Mutating an antibody Fv against an SgcJ/EcaC family oxidoreductase

The target is an SgcJ/EcaC family oxidoreductase from Sphingomonadales.

Target sequence: MRMFSPCWAVIPAAIVFTSPCGAASTGEIASAKVRQAAAAMDAAWDRADPAAMAALFADEATIQAGPNSVLEGRAAIHAFFKRDFDTRPALLRHVSELRRVDMITPDLALVDKVVRIEQQDSEGRWEALRTFLNATIMKRVTGVWKVRAVRAHVIPN

Starting Fv, with each chain numbered sequentially: VH: QVQLQQSGAEVKKPGESLKISCKGSGYTFTNHYIGWVRQMPGKGLEWMGIIDPDDSDTRYSPSFQGQVTISADKSISTAYMQWSSLKASDTAMYYCARHLFTKKKKKKKKSSGNRIIWGQGTMVTVSS VL: DIQMTQSPSTLSASVGDRVTITCRASQSFIVVVAWYQQKPGKAPKLLIYQNTKLASGVPSRFSGSESGTEFTLTISSLQPDDFATYYCQQLMKYPFTFGQGTKLEIK

Predicted complex (target, then binder):
Amino acid sequence: MRMFSPCWAVIPAAIVFTSPCGAASTGEIASAKVRQAAAAMDAAWDRADPAAMAALFADEATIQAGPNSVLEGRAAIHAFFKRDFDTRPALLRHVSELRRVDMITPDLALVDKVVRIEQQDSEGRWEALRTFLNATIMKRVTGVWKVRAVRAHVIPN
Amino acid sequence: QVQLQQSGAEVKKPGESLKISCKGSGYTFTNHYIGWVRQMPGKGLEWMGIIDPDDSDTRYSPSFQGQVTISADKSISTAYMQWSSLKASDTAMYYCARHLFTKKKKKKKKSSGNRIIWGQGTMVTVSS
Amino acid sequence: DIQMTQSPSTLSASVGDRVTITCRASQSFIVVVAWYQQKPGKAPKLLIYQNTKLASGVPSRFSGSESGTEFTLTISSLQPDDFATYYCQQLMKYPFTFGQGTKLEIK
């Protein structure tokens, strides 16, 4: 759910605790930063850049895509994407569609997204090979939004 | 139409060299990867490696790295597998196969799509 | 490497039976599976590609399905021509490993 606050300026000179004039709400700014982080993930994946990919995760982050497979910590995540990118033979892209950004606290967000891994067909059109429904926890770390946890579920294309 | 035609059966002695071929026809050869598969007598299928015939970028299964050489000559639409010194344990059927994914994104009507095509196989027998 | 664990190794069935063969991938990320039929002395024949898509010329009694890391080939009503060995293969990460095969025999 997104909310926009109209600009209003009320500045009593001596005792001002009012909202800033012309500023988006804290929730709107955080939501925009979360969306920017998701776009950065698509770009890093598409470049096959495991260091850029890992940098998007918090130190203690986890990824799970099945009942018995958990990547724990940024180092394991980096190693996983390095192998994944080294072993993929096809021209692929990673496409995120954010469905919902729920701000749980000012520093913690639940993000629902649909991720498609796509390839080009012989006519240059992109077709989905796999589609995931991802529940993603985002955490603000020293002013930067990082992925704290991903739980990925395969869904029909 | 789309075909992978492999060279004929081979009977060899240990220590001899061998190069077998896989010729593609009915499609643009450089648009598709070519993979190689071993099947030992009475056993299952084993993936050996793959080549991009356009630039000869080649990847091997760890089990076969250093054991064979995969190559291609795109001017005659042919991929190869080569042994420098055959062993009796190399006795097997060898298949080439066109990979499921295309590597090109050009708008060409001649592509047969993303279908895997198998060669007929080459039997290699190595005995003393 | 992605291991493909295929079951059963041997399956006995009668003409008209519904049969199911399963492959389980050791990893659940991007896995694209093909299914093949192989008769003695012949090259494998593609049945199913991209997990669920029926290859051209393959009878509609063959179907593929997927759930998580599990991939399934189903023959809805077994015909005499269907007695063969079946293999799955994953096709997204090197090495492109095969399942060990399922021999489908007449009961």
């Amino acid at each position: 759910m997104r909310m926009f606050s109209p600009c209003w300026a009320v500045i009593p000179a001596a005792i001002v605790f009012t909202s800033p004039c012309g500023a988006a709400s804290t929730g709107e700014i955080a939501s925009a930063k979360v969306r920017q982080a998701a776009a950065a993930m698509d770009a890093a994946w598409d470049r096959a850049d495991p260091a850029a990919m890992a940098a998007l995760f918090a130190d203690e982050a986890t990824i799970q895509a099945g009942p018995n497979s958990v990547l724990e910590g940024r180092a394991a995540i980096h190693a996983f994407f390095k192998r994944d990118f080294d072993t993929r033979p096809a021209l692929l892209r990673h496409v995120s569609e954010l469905r919902r950004v729920d701000m749980i606290t000012p520093d913690l967000a639940l993000v629902d997204k649909v991720v498609r891994i796509e390839q080009q067909d012989s006519e240059g059109r992109w077709e989905a090979l796999r589609t995931f429904l991802n529940a993603t926890i985002m955490k603000r770390v020293t002013g930067v939004w990082k992925v704290r946890a991903v739980r990925a579920h395969v869904i029909p294309n | 139409q789309v075909q992978l035609q492999q060279s004929g059966a081979e009977v060899k002695k240990p220590g001899e060299s061998l190069k077998i071929s896989c010729k593609g026809s009915g499609y643009t050869f450089t648009n598709h990867y070519i993979g190689w598969v071993r099947q030992m007598p009475g056993k299952g299928l084993e993936w050996m490696g793959i080549i991009d015939p356009d630039d000869s970028d080649t990847r091997y299964s760890p089990s076969f790295q250093g054991q064979v050489t995969i190559s291609a000559d795109k001017s005659i639409s042919t991929a190869y597998m080569q042994w420098s010194s055959l062993k009796a344990s190399d006795t097997a059927m060898y298949y080439c196969a066109r990979h499921l994914f295309t590597k090109k994104k050009k708008k060409k009507k001649k592509s047969s799509g993303n279908r895997i095509i198998w060669g007929q196989g080459t039997m290699v027998t190595v005995s003393s | 490497d992605i291991q493909m664990t295929q079951s059963p190794s041997t399956l006995s069935a009668s003409v008209g039976d519904r049969v199911t063969i399963t492959c389980r991938a050791s990893q659940s990320f991007i896995v694209v599976v093909a299914w093949y039929q192989q008769k003695p002395g012949k090259a494998p024949k593609l049945l199913i590609y991209q997990n669920t898509k029926l290859a051209s010329g393959v009878p509609s009694r063959f179907s593929g399905s997927e759930s998580g890391t599990e991939f399934t080939l189903t023959i809805s009503s077994l015909q005499p021509d269907d007695f063969a060995t079946y293999y799955c293969q994953q096709l997204m990460k090197y090495p492109f490993t095969f399942g060990q095969g399922t021999k489908l025999e007449i009961k």

All structures and changes in binding described here come from computation, not from experiment.

1. Q: What does heavy Y33->G / light K53->L do to the starting design, the first baseline? A: Predicted affinity is lower. Heavy Y33 rests against target P89 and hydrogen-bonds to its backbone, whereas light K53 only grazes target E127. The mutant cannot be placed reliably, but losing the tyrosine seems the likelier cause.

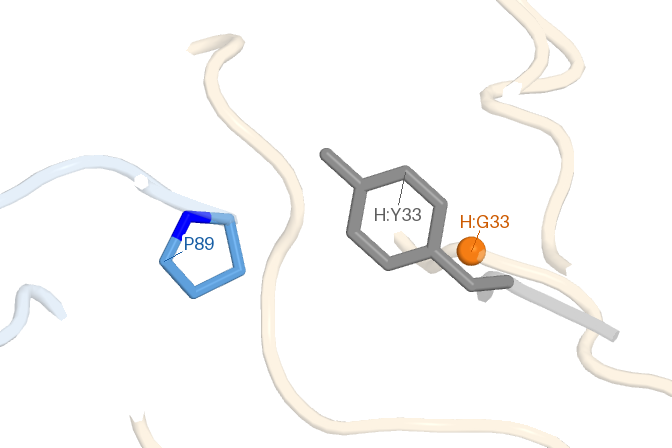
Heavy Y33->G is shown by target P89, with the old side chain gray, the new one orange and the target blue. These views use one predicted model apiece and draw its polar contacts as dashes; the text goes by what most predictions agree on, which may be fewer bonds.

2. Q: How does heavy F101->Q / light Q50->N compare with the baseline? A: Predicted affinity is about the same, so the baseline stays. Heavy 101 gives up packing against target A90, Q119 and L129. New contacts may compensate: light N50 meets target L129, heavy L100 meets target A90, and heavy K103 hydrogen-bonds to the backbone of target F85 and R88.

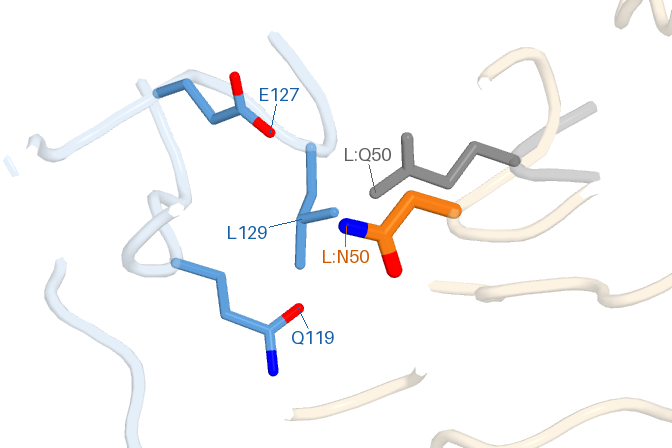
Light Q50->N is shown with target Q119, E127 and L129.

3. Q: What follows from heavy F29->S / light I30->L? A: The pair is expected to enhance affinity, and this mutant becomes the baseline. Light 30 keeps target I117 but trades W45 and F132 for R130. The pose shifts, and heavy F101 leaves target A90 and Q119. Heavy 29 makes no steady contact in either form, so a better fit of leucine's branching is plausible, though not isolated.

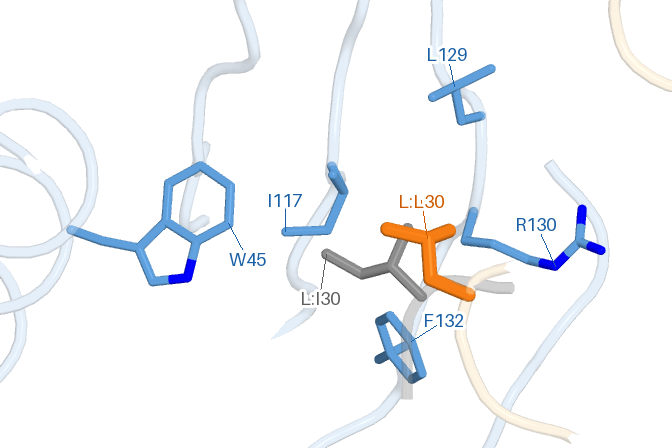
Light I30->L is shown with target W45, I117, R130 and F132.

4. Q: What is the effect of heavy F101->E / light K53->Y? A: It is predicted to destabilize the complex. In this baseline light K53 forms a salt bridge with target E127, which neutral tyrosine cannot replace. Heavy 101 moves from target Q120 to S122 and brings negative charge to an already acidic stretch. Either change could contribute.

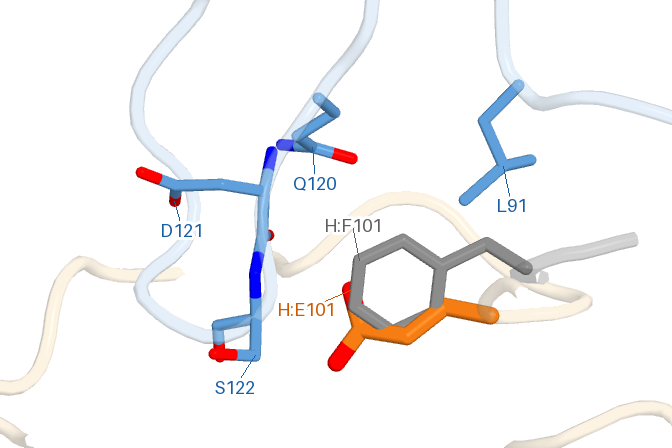
Heavy F101->E appears beside target L91, Q120, D121 and S122.

5. Q: How does light L30->S / light Y49->G fare? A: This mutant has lower predicted affinity. Light L30 lies against target I117 and R130, while the small, polar serine only brushes R130 and F132. Lost packing is a likely cause. Light 49 has no steady target contact, though removing a framework ring could also unsettle nearby loops.

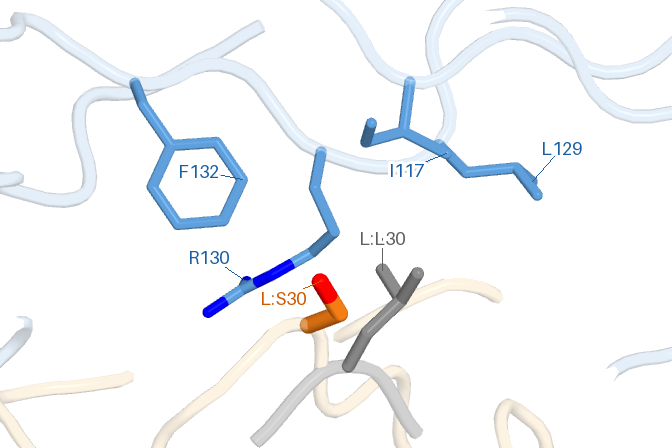
Light L30->S is drawn with target I117, L129, R130 and F132.

6. Q: What happens with heavy K105->R / light Y94->D? A: Predicted affinity is far lower. Light Y94 packs against target T87 and P89 and shares a backbone hydrogen bond with T87, while heavy K105 hardly reaches target L91. No dependable pose emerges for the mutant, but replacing a packed ring with a short, charged side chain is the more suspect change.

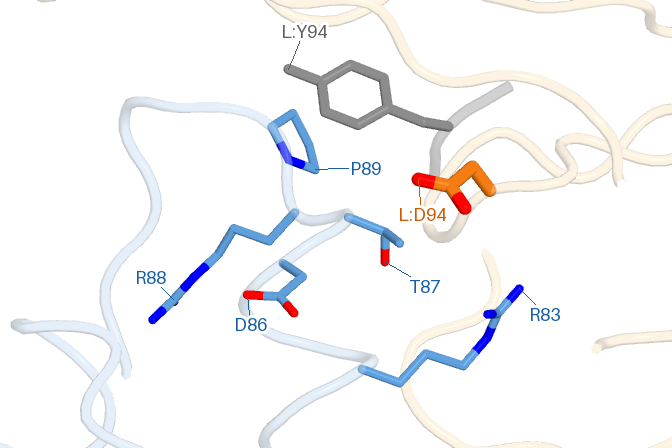
Light Y94->D is shown with target D86, T87, R88 and P89.

7. Q: What comes of heavy T102->E / heavy K106->E? A: These mutations are expected to reduce affinity. The pose shifts, and heavy 102 exchanges faint contacts with target P89, A90 and L91 for hydrogen bonds to S122, which heavy 106 now skims. Light V32 loses its packing against target L129. That loss, or repulsion from target D121 and E123, may outweigh the new bonds.

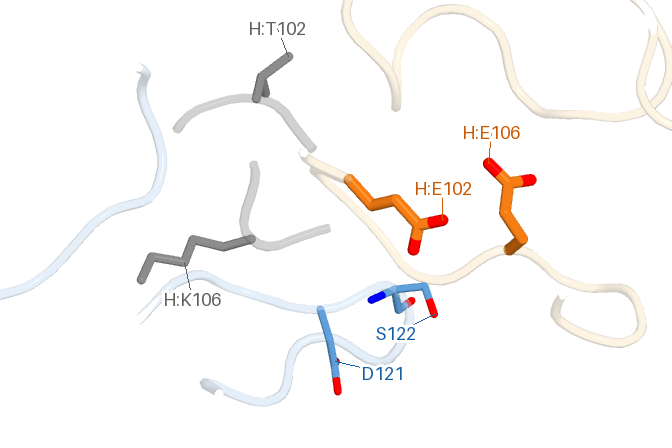
Heavy T102->E / heavy K106->E is shown by target D121 and S122, with the old binder laid onto the new pose.

8. Q: What does heavy L100->M / light Y94->F do? A: It is predicted to stabilize the complex, and both mutations join the baseline. Light F94 retains the backbone bond to target T87 and the packing against T87 and P89, so these contacts do not need the hydroxyl. Heavy 100 still grazes target Q119 and now P89 too. Such small differences do not explain the gain.

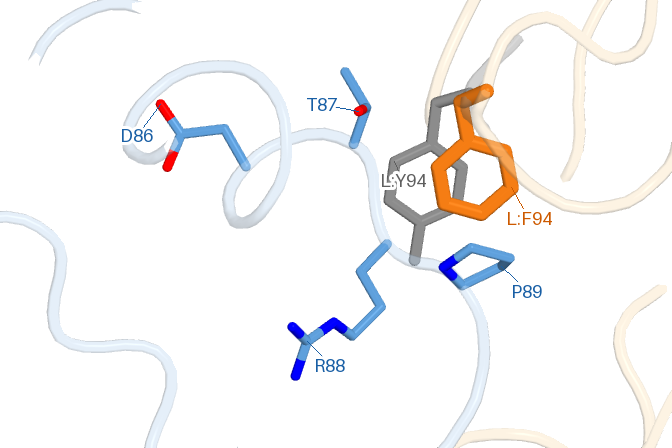
Light Y94->F appears with target D86, T87, R88 and P89.

9. Q: How does heavy Y33->S / heavy K109->V compare? A: Predicted affinity is lower. Serine loses both the packing and the hydrogen bond at target P89, and heavy K103 lets go of target R88 and A90. Heavy 109 goes from a faint touch to a backbone bond with target S122, apparently too little compensation. As in mutant 1, a small residue seems a poor substitute for heavy Y33.

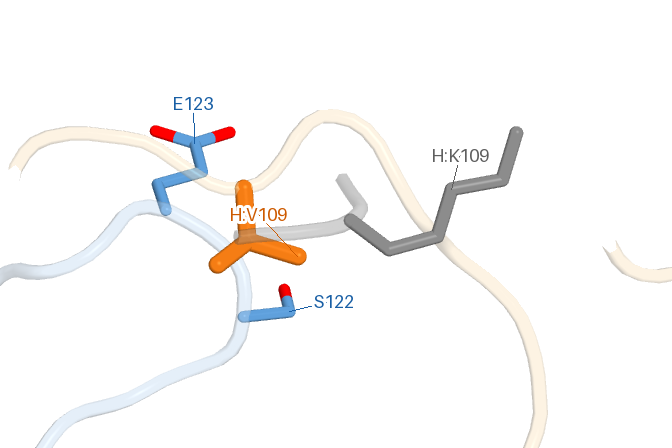
Heavy K109->V is drawn beside target S122 and E123.

10. Q: What results from heavy F101->N / light N51->E? A: The pair is expected to reduce affinity sharply. In the baseline, heavy F101 leans on target S122 and light N51 just reaches target R130. The mutant's pose is too uncertain for contacts to explain the drop or to assign it to either mutation.

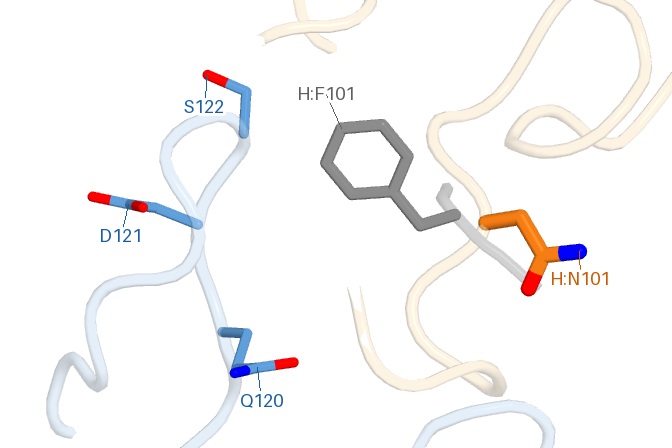
Heavy F101->N is shown with target Q120, D121 and S122.

11. Q: What is the effect of heavy F101->G / light F29->L? A: Predicted affinity is higher, making this the baseline. In a shifted pose, light 29 keeps target A65, swaps F80 for V154, and bonds to R130 through its own backbone. Heavy 101 leaves target S122 and only brushes A90 and L91, while the heavy G113 backbone gains a bond to S122. Heavy Y33 moves its hydrogen bond from target P89 to A90. Removing two bulky rings may let the loops settle differently, but neither mutation can be credited alone.

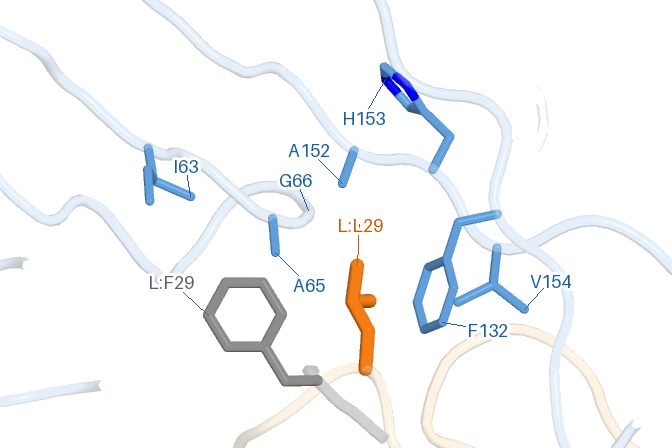
Light F29->L appears with target A65, G66, F132 and V154.

12. Q: What happens with heavy M100->Q / heavy K104->L? A: The change is predicted to destabilize the complex severely. By now heavy M100 packs against target P89, and heavy K104 against target L91. Polar glutamine may suit proline less well, and leucine lacks lysine's reach and charge. Without a trustworthy pose for the mutant, both ideas remain conjecture.

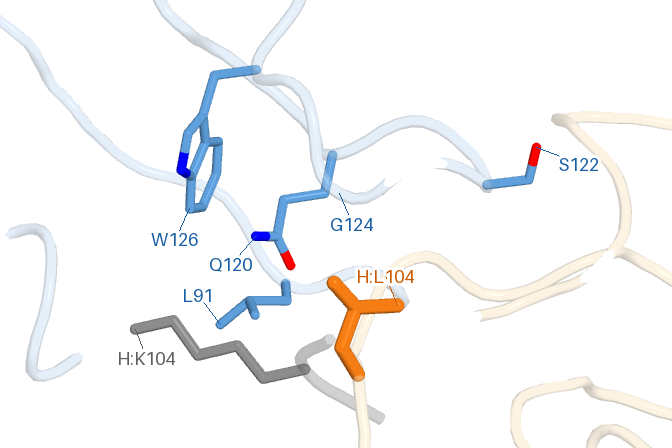
Heavy K104->L is drawn with target L91, Q120, S122 and W126.

13. Q: How does heavy Y33->F / light V31->A fare? A: It is expected to reduce affinity. Phenylalanine still meets target A90, but cannot hydrogen-bond to its backbone and no longer packs against P89. Light 31, formerly just touching target R130, gains a backbone bond to it as light L29 loses one, and heavy G113 loses its bond to target S122. The heavy Y33 hydroxyl probably matters, though it is not tested alone.

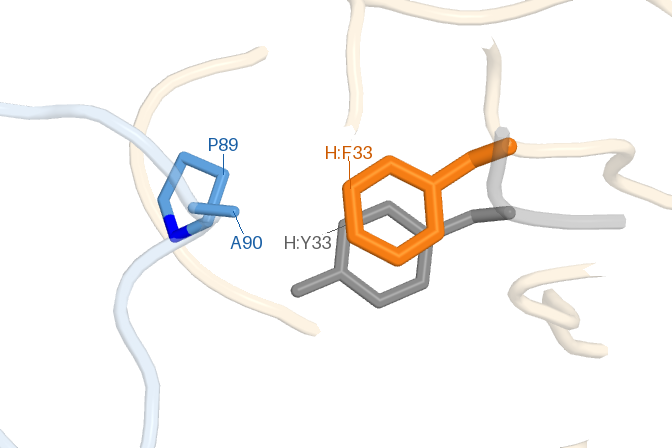
Heavy Y33->F is shown beside target P89 and A90.

14. Q: What follows from light L29->P / light F94->Y? A: Predicted affinity is much lower. Light 94 keeps the same contacts, while light 29 trades target V154 for F132. Elsewhere, heavy Y33 stops packing against target P89, and hydrogen bonds vanish between heavy G113 and target S122 and between light Q50 and target E127. Rigid proline may alter how the Fv sits, although the restored hydroxyl could also contribute.

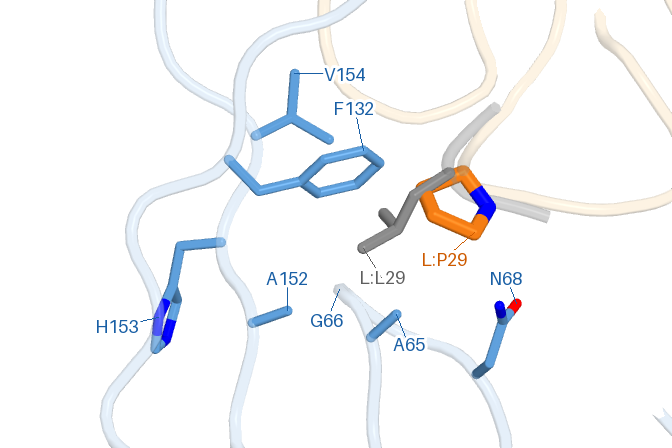
Light L29->P appears with target A65, G66, F132 and V154.

15. Q: What does light L91->I / light M92->D do? A: The pair is predicted to destabilize the complex. Light M92 lies against target L92 and L129, whereas aspartate only skims R88 and P89. Light 91 loses a marginal contact with target P89, and light L29 loses its bond to target R130 and its packing against V154. A carboxylate is probably a poor partner for the two target leucines.

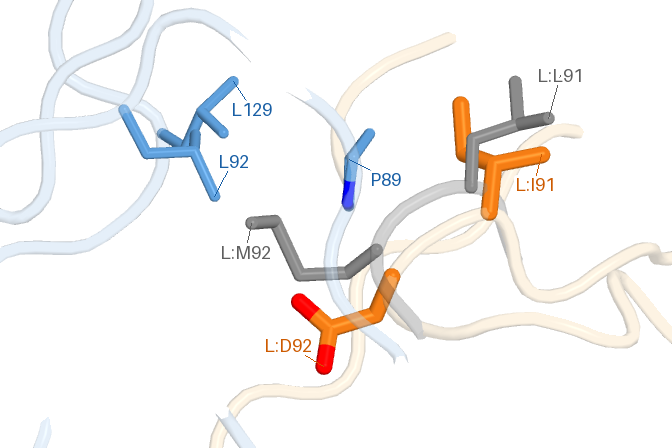
Light L91->I / light M92->D is drawn with target P89, L92 and L129.

The best design overall is mutant 11, whose predicted affinity is far higher than that of the start and whose interface is modelled with confidence. It carries heavy F29->S / L100->M / F101->G and light F29->L / I30->L / Y94->F.

Final sequence: VH: QVQLQQSGAEVKKPGESLKISCKGSGYTSTNHYIGWVRQMPGKGLEWMGIIDPDDSDTRYSPSFQGQVTISADKSISTAYMQWSSLKASDTAMYYCARHMGTKKKKKKKKSSGNRIIWGQGTMVTVSS VL: DIQMTQSPSTLSASVGDRVTITCRASQSLLVVVAWYQQKPGKAPKLLIYQNTKLASGVPSRFSGSESGTEFTLTISSLQPDDFATYYCQQLMKFPFTFGQGTKLEIK

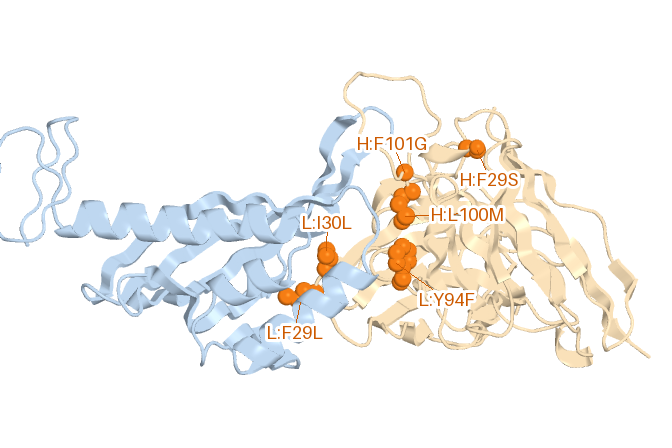
The whole final complex shows the target in pale blue, the binder in pale orange, and side chains that differ from the start as orange spheres.

What does this target want from a binder? Since the mutations come in pairs, preferences at single positions are inferences. Along target T87 to A90, the predictions favor rings that pack around P89, supported by hydrogen bonds to the target backbone. That means tyrosine at heavy 33, with both ring and hydroxyl, phenylalanine at light 94, and nonpolar methionine at heavy 100.

On the target's strands, the predictions favor medium-sized hydrophobic side chains: light L29 against target A65 and V154, light L30 against target I117 and R130, and light M92 against target L92 and L129. Salt bridges complete the modelled interface, joining light K53 to target E127, light E66 to target R130, and light K93 to target D84, though the last two are untested. Heavy 101 needs no large side chain: with glycine there, the rest of its loop reaches target L91, Q120 and S122.

The predictions disfavor shrinking heavy 33, placing polar or charged residues at light 30, 92 or 94 or at heavy 100, putting proline at light 29, and adding glutamates to the heavy loop that faces target D121 and E123.